Mutations in a nanobody directed at an ApaG domain

The starting design was a 114-residue nanobody (VHH) modelled against the ApaG domain of a Verrucomicrobiae bacterium. All structures and binding outcomes described here were computed, and none was measured.

Target sequence: MPSLQTPPNLPYPFVYFITVRNHSDRPITLRGRKWIVSEENGETQVVEGTGITGLTPKLEPGEHFSYNSYHTVATNAEVTGSYLVEDDLGGLYFTPIPRFRLSVPEW

Starting nanobody: QVQLVESGGGLVQVGGSLRLSCVVSGSIFNGAPIGWYRQAPGKRREMVADIRGPDERVYAGSVKGRFTISRDNAKKTSYLQMNNVKPEDTGVYYCRLHRGRVYWGQGTQVTVSS

This is the structural model for those sequences.
């Protein structure tokens, strides 16, 4: 993992790898994302993007798109969020991700 | 030599608005992550808002929906629009640029009066 300089109040960086796969029978385009990082200390961070790593990938049925991302946190945290998806008829949908946890080392 | 100069701070009433500016010189600005941090007396400097990529903005939950970070690459400037300010927003606001290493500005004071 590359070395990251973290914010003073968010000392623990996490890098994670994400694959998004189109399991539907229609082409879709990934238009954005919104992630909420909820820390055990009650603090939250909201991540918003109008694309994925600078791209708006179009996925035919069965195709996938992979990327990595990172967050910095102060405590154990839980991540929720969704992708903004556009279908081939111009419909816009929010597709939630499975909830997952970030666990900081105990020291 | 990289320099970051914040401006736009001052006294603002609860519920009011301010716009902070951070002008960057001596560095390549485009593509570099830039953000706003704040420090209240006796507290740690904390992230307020951060631009981390071409399409990615990160906000502290306590300011989401009230503050908006933006950048103007032609002017090498980042802005923090602060709306509906609260007493807990009082502090020194610092601009942070990450390009090879982290650079900080001198800070601009924001004081929210009740």
């Amino acid at each position: 993992m590359p070395s990251l300089q973290t914010p003073p109040n968010l000392p623990y960086p996490f890098v994670y790898f994400i694959t998004v796969r189109n399991h539907s029978d229609r082409p879709i385009t990934l238009r954005g994302r919104k992630w909420i990082v909820s820390e055990e200390n009650g603090e939250t961070q909201v991540v918003e993007g109008t694309g994925i790593t600078g791209l708006t990938p179009k996925l035919e049925p069965g195709e996938h798109f992979s990327y990595n991302s990172y967050h910095t946190v102060a405590t154990n945290a839980e991540v929720t969020g969704s992708y903004l998806v556009e279908d081939d008829l111009g419909g816009l949908y929010f597709t939630p991700i499975p909830r997952f946890r970030l666990s900081v080392p105990e020291w | 030599q990289v320099q970051l100069v914040e401006s736009g701070g001052g006294l603002v009433q609860v519920g009011g608005s301010l716009r902070l500016s951070c002008v960057v010189s001596g560095s390549i600005f485009n593509g570099a992550p830039i953000g706003w941090y704040r420090q209240a007396p006796g507290k740690r400097r904390e992230m307020v808002a951060d631009i981390r990529g071409p399409d990615e903005r990160v906000y502290a939950g306590s300011v989401k929906g009230r503050f908006t970070i933006s950048r103007d690459n032609a002017k090498k400037t980042s802005y923090l629009q602060m709306n509906n300010v609260k007493p807990e927003d009082t502090g020194v606001y610092y601009c942070r640029l990450h390009r090879g290493r982290v650079y900080w500005g001198q800070g601009t004071q924001v004081t929210v009066s009740s």

Residues are numbered sequentially along each chain, not by an antibody scheme. The binder's CDR2 and adjoining framework lay along a target strand, with binder D55, R57, Y59 and G61 forming backbone hydrogen bonds to target T50, E48, V46 and T44, respectively. Binder E56 and K64 made salt bridges with target R33 and E48, while binder R52 rested on target Y70. CDR3 and other framework residues met the target's N-terminal segment, from Q5 to L10. Each design was compared with the parent sequence, meaning the best one up to that point.

Design 1. When the binder took on R to W at position 52 in CDR2, its predicted engagement with the target was impaired. R52 had packed against target Y70, whereas the tryptophan variant could not be placed reliably. A broad, rigid ring may fit this site less well than a slender, flexible arginine.

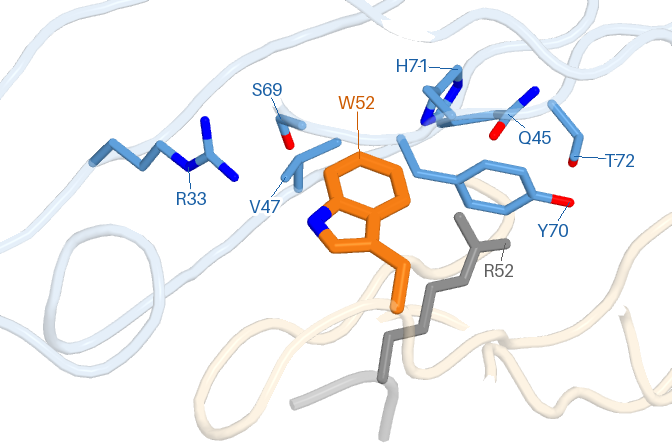
R to W at position 52 near target R33, V47 and Y70, with the old side chain gray, the new one orange and target residues blue. In every panel, a dashed line is a polar contact in that particular model; the discussion ignores those that don't recur across predictions.

Design 2. With Y to F at position 59 in CDR2, predicted affinity held about steady. Both residues made the same backbone hydrogen bond to target V46, which suggested that the tyrosine hydroxyl contributed little. The parent sequence was retained.

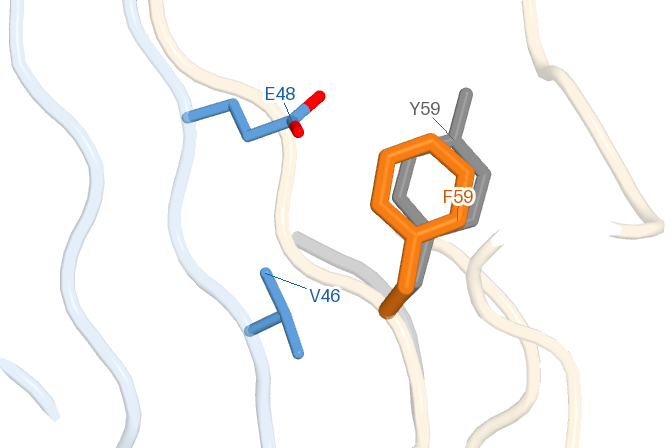
Y to F at position 59, with target V46 and E48.

Design 3. This design carried E to F at position 56 and V to P at position 58, and was predicted to underperform the parent sequence by a wide margin. No dependable pose emerged. Phenylalanine could not reproduce the salt bridge from E56 to target R33, and proline, replacing a valine that lay against target V47, is poorly suited to a strand. Either mutation could have been responsible.

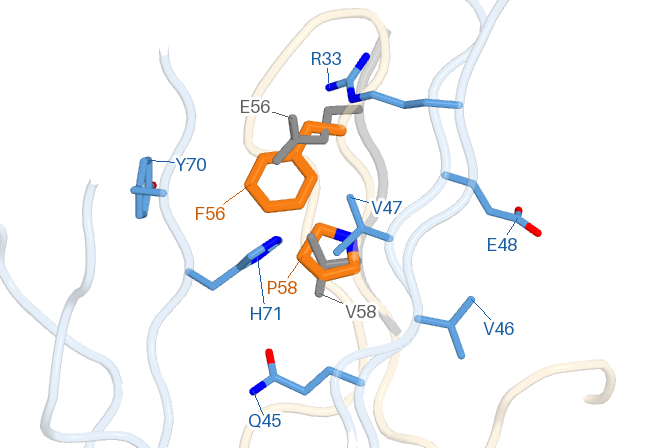
E to F at position 56 and V to P at position 58, overlaid on the parent pose near target R33 and V47.

Design 4. Versus the parent sequence, V to F at position 102 in CDR3 was predicted to bind worse. V102 had packed on target Q5 and made a backbone hydrogen bond to it; F102 instead met target P13 in a shifted pose. Binder Y37 lost contact with target P7, and binder E46 and M47 with target N9. The new ring contact apparently did not compensate.

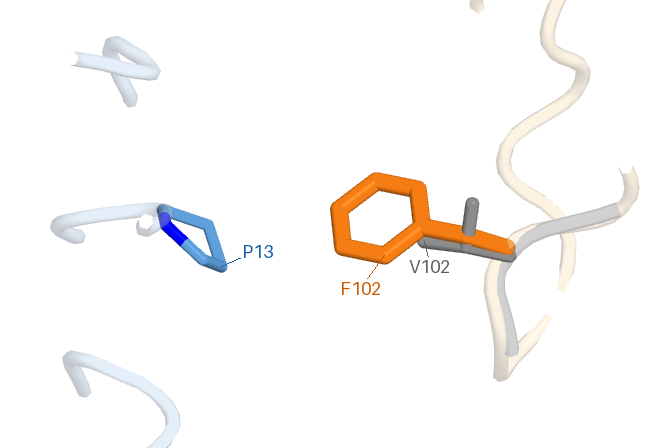
V to F at position 102 near target P13, with the earlier binder overlaid on the new pose.

Design 5. Given D to N at position 55 and V to F at position 58, the binder was expected to engage the target far more weakly. Its placement became uncertain. D55 had hydrogen-bonded to the target loop at T50, G51 and G54, and V58 had rested on target V47. Lost charge at the loop or added bulk at the strand might explain the result, but this design did not separate them.

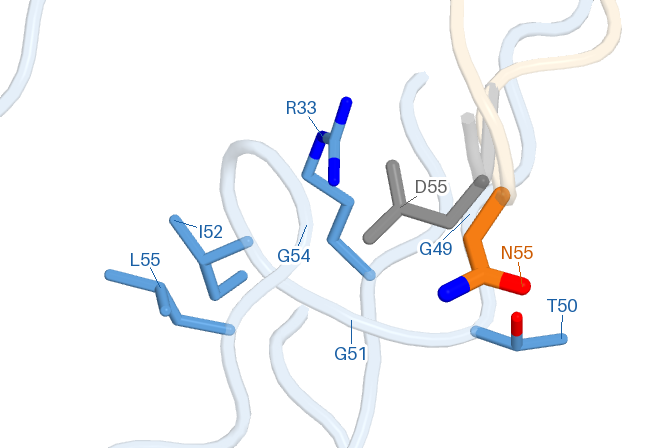
D to N at position 55, overlaid on the parent pose near target T50, G51 and G54.

Design 6. With P to Y at position 54 in CDR2, computed affinity stayed much the same. The proline had only grazed target G54, while the tyrosine packed on target T53 and G54. However, binder D55 lost its contacts with target G51, and binder R52 and K64 came close to the like-charged target R33 and K34. Gains and losses may have cancelled, and the mutation was not kept.

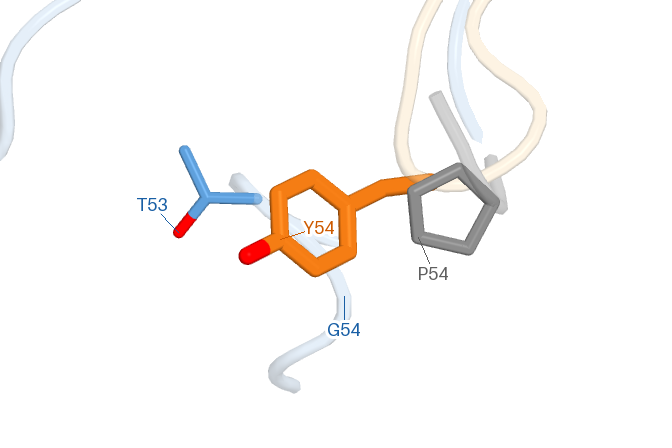
P to Y at position 54, with target T53 and G54.

Design 7. The binder carrying D to L at position 55 and E to F at position 56 fell far short of the parent sequence in predicted binding. It had no well-defined pose. Neighbouring acidic residues had become hydrophobic, which probably suited neither the polar backbone of the target's T50 loop nor the charge of target R33.

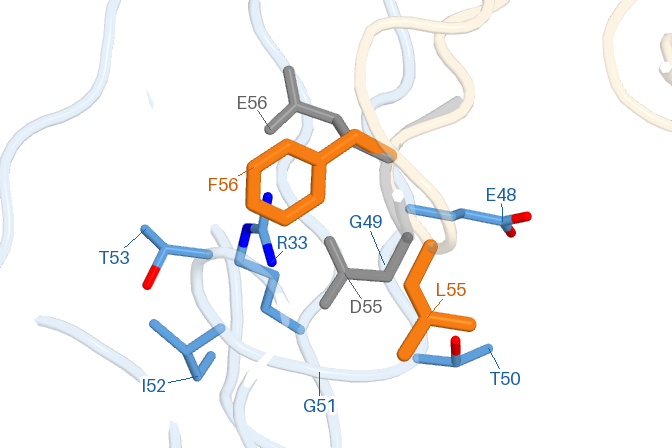
D to L at position 55 and E to F at position 56, overlaid on the parent pose near target R33, T50 and G51.

Design 8. Relative to the parent sequence, V to N at position 58 was predicted to bind better. Asparagine preserved the packing on target V47 and added a hydrogen bond to target Q45, a natural partner for a small amide. The pose also shifted: binder Y37 left target P7 to pack on P11 and hydrogen-bond to T72, and binder R44 reached target A74. Binder E46 and M47 lost their contacts with target N9. The gain may have reflected both the new bond and this reseating. This design became the parent sequence.

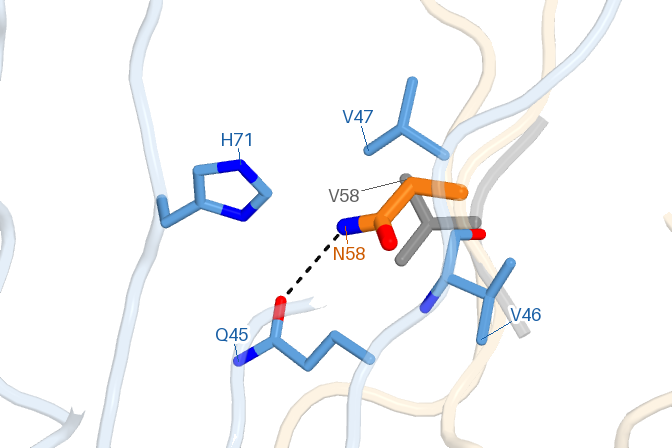
V to N at position 58, with target Q45, V46, V47 and H71.

Design 9. When the binder took on R to F at position 57 and Y to S at position 59, its modelled engagement was enhanced. The backbone hydrogen bonds from these positions to target E48 and V46 persisted, and binder R52 lost a hydrogen bond to target H71. The contacts did not explain the gain, and neither mutation could be credited alone. Both joined N58 in the new parent sequence.

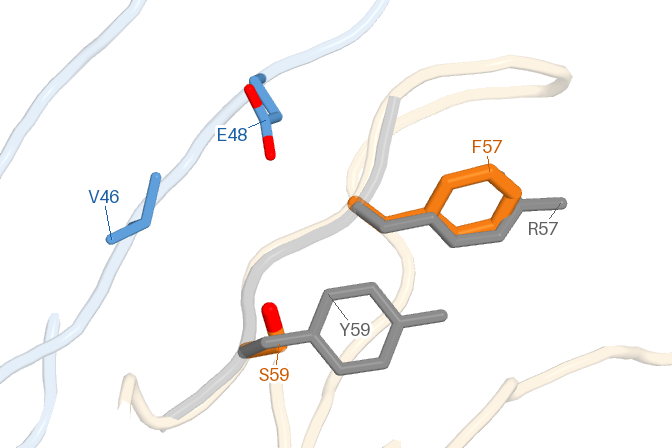
R to F at position 57 and Y to S at position 59, with target V46 and E48.

Design 10. With R to Y at position 52, predicted affinity fell sharply. In the parent sequence, R52 packed on target V47 and Y70 and hydrogen-bonded to the Y70 backbone, despite lying near target R33. The tyrosine variant yielded no trustworthy pose. As with tryptophan, an aromatic ring seemed unable to replace arginine's reach and hydrogen bonding.

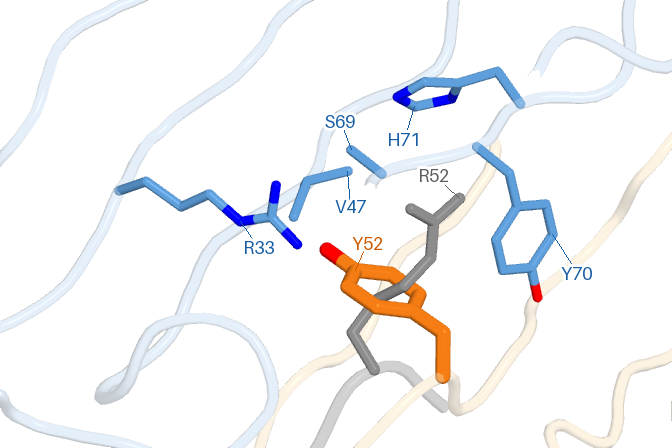
R to Y at position 52, overlaid on the parent pose near target R33, V47 and Y70.

Design 11. This design combined P to R at position 54 with E to S at position 56, and greatly underperformed the parent sequence in predicted binding. Its position on the target was unresolved. E56 had paired with target R33, packed on V47 and hydrogen-bonded to the T53 backbone. Serine was probably too short to do the same, and R54 added positive charge to a loop already facing an arginine.

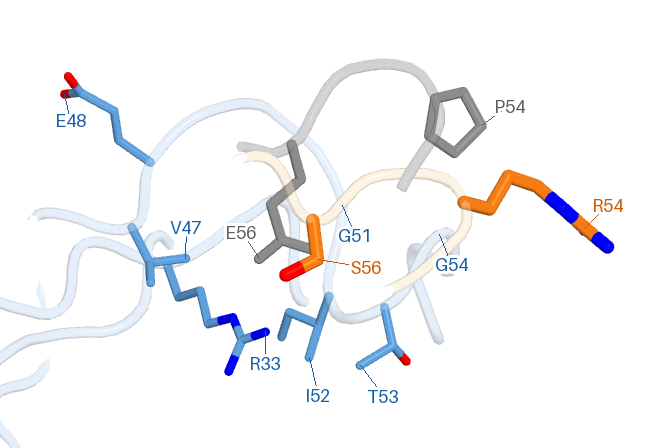
P to R at position 54 and E to S at position 56, overlaid on the parent pose near target R33, T53 and G54.

Design 12. Against the parent sequence, E to L at position 56 together with R to T at position 96 in CDR3 was predicted to bind far worse. No reliable pose was found. Leucine could form neither the salt bridge to target R33 nor the side-chain hydrogen bond to T53. R96 had only brushed target Y70 and T72, but its loss may also have mattered.

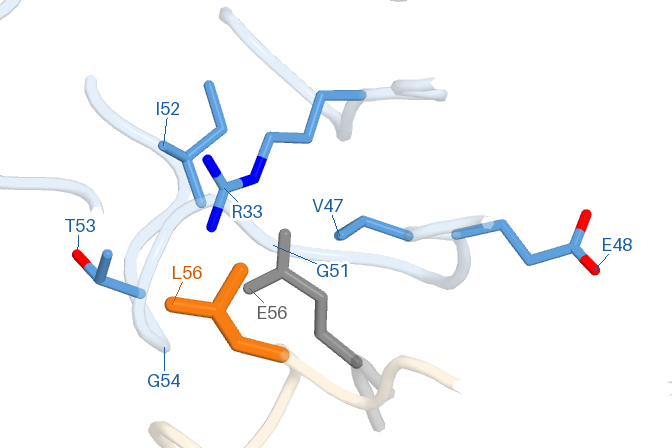
E to L at position 56, overlaid on the parent pose near target R33, V47 and T53.

Design 13. Once the binder took on D to N at position 55 alone, its predicted engagement was severely impaired. The variant could not be positioned with confidence. In this parent sequence, D55 met the target only through a backbone hydrogen bond to T50, which asparagine could also make, so direct contacts did not explain the loss. The carboxylate may have supported the shape or charge balance of CDR2.

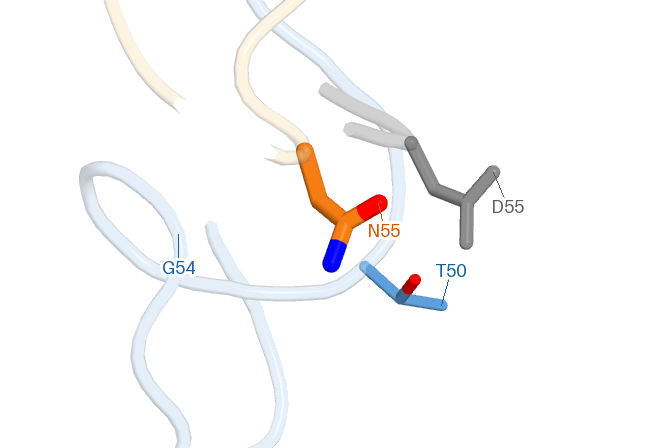
D to N at position 55, overlaid on the parent pose with target T50 and G54.

Design 14. With R to Y at position 96, expected affinity dropped steeply. R96 had lain at the fringe of target Y70 and T72, Y96 made no consistent target contact, and binder R44 no longer packed on target L10. These modest changes hardly accounted for so large an effect, and the arginine may have played an indirect role.

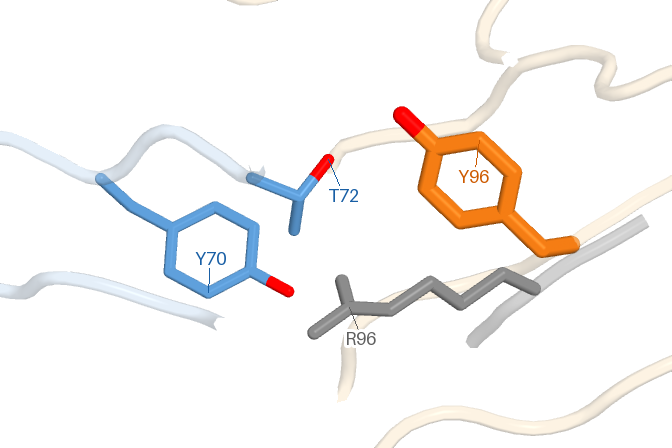
R to Y at position 96, with target Y70 and T72.

Design 15. The binder bearing G to E at position 53 and S to D at position 59 was predicted to perform far below the parent sequence. It lacked a dependable pose. G53 had lightly touched target G54, and S59 had paired with the backbone of target V46. Replacing glycine may have strained CDR2, or D59 may have been repelled by target E48.

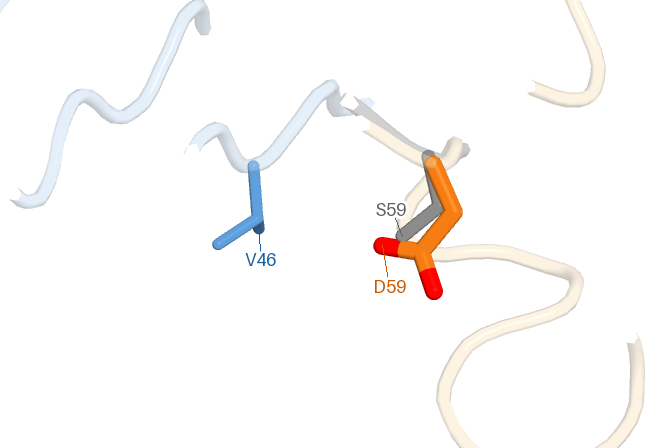
S to D at position 59, overlaid on the parent pose with target V46.

Design 16. Compared with the parent sequence, N to D at position 58 was predicted to bind far worse. No clear pose remained. N58 had hydrogen-bonded to target Q45 and packed on V47. Aspartate is nearly the same size but lacks the amide donor, and its charge was probably unwelcome beside hydrophobic V47, on a strand that also carries E43 and E48.

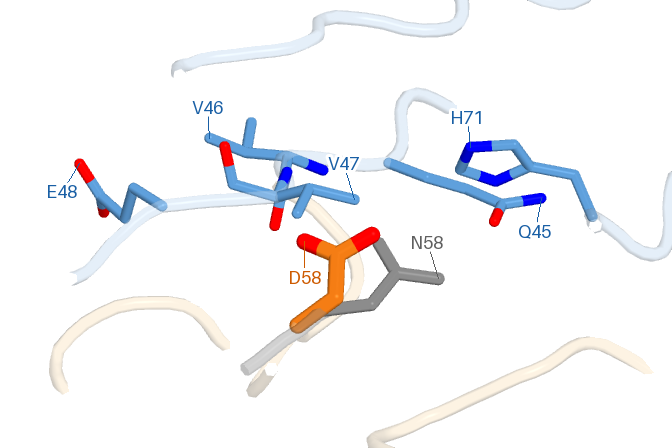
N to D at position 58, overlaid on the parent pose near target Q45, V47 and E48.

The best overall was design 9, which carried R to F at position 57, V to N at position 58 and Y to S at position 59. It was predicted to bind far better than the starting design, although confidence in its modelled interface was only moderate.

Final nanobody: QVQLVESGGGLVQVGGSLRLSCVVSGSIFNGAPIGWYRQAPGKRREMVADIRGPDEFNSAGSVKGRFTISRDNAKKTSYLQMNNVKPEDTGVYYCRLHRGRVYWGQGTQVTVSS

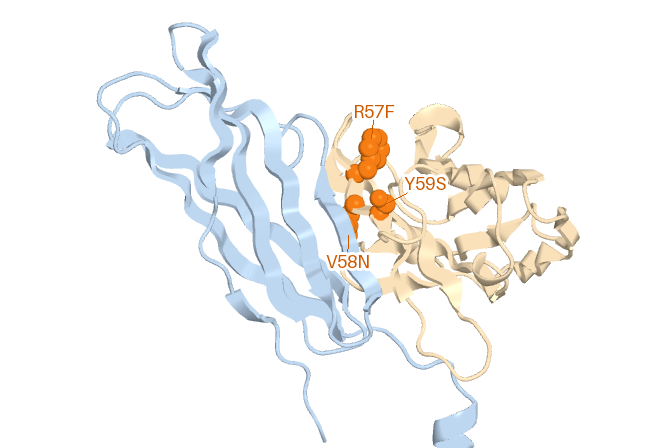
The final complex, with the target pale blue, the binder pale orange and the side chains that differ from the start as orange spheres.

The predictions favored a binder that paired its backbone with the target from T44 to T50, through binder positions 55, 57, 59 and 61. Position 58 did best with a small neutral amide able to reach target Q45 while packing on V47. Position 59 accepted Y or F, and S in combination with F57. The favored designs kept R52 against target Y70, D55 at the T50 loop and E56 paired with target R33, although E56 was never mutated alone. Framework residues, never varied, completed the interface: binder K64 paired with target E48, and binder Y37, R44, R45 and W104 together covered target N9 to Y12, T72 and A74.

The predictions argued against aromatic residues at binder positions 52, 96 and 102, loss of the acid at 55 and a negative charge at 58. Less directly, they also disfavored replacing the glutamate at 56.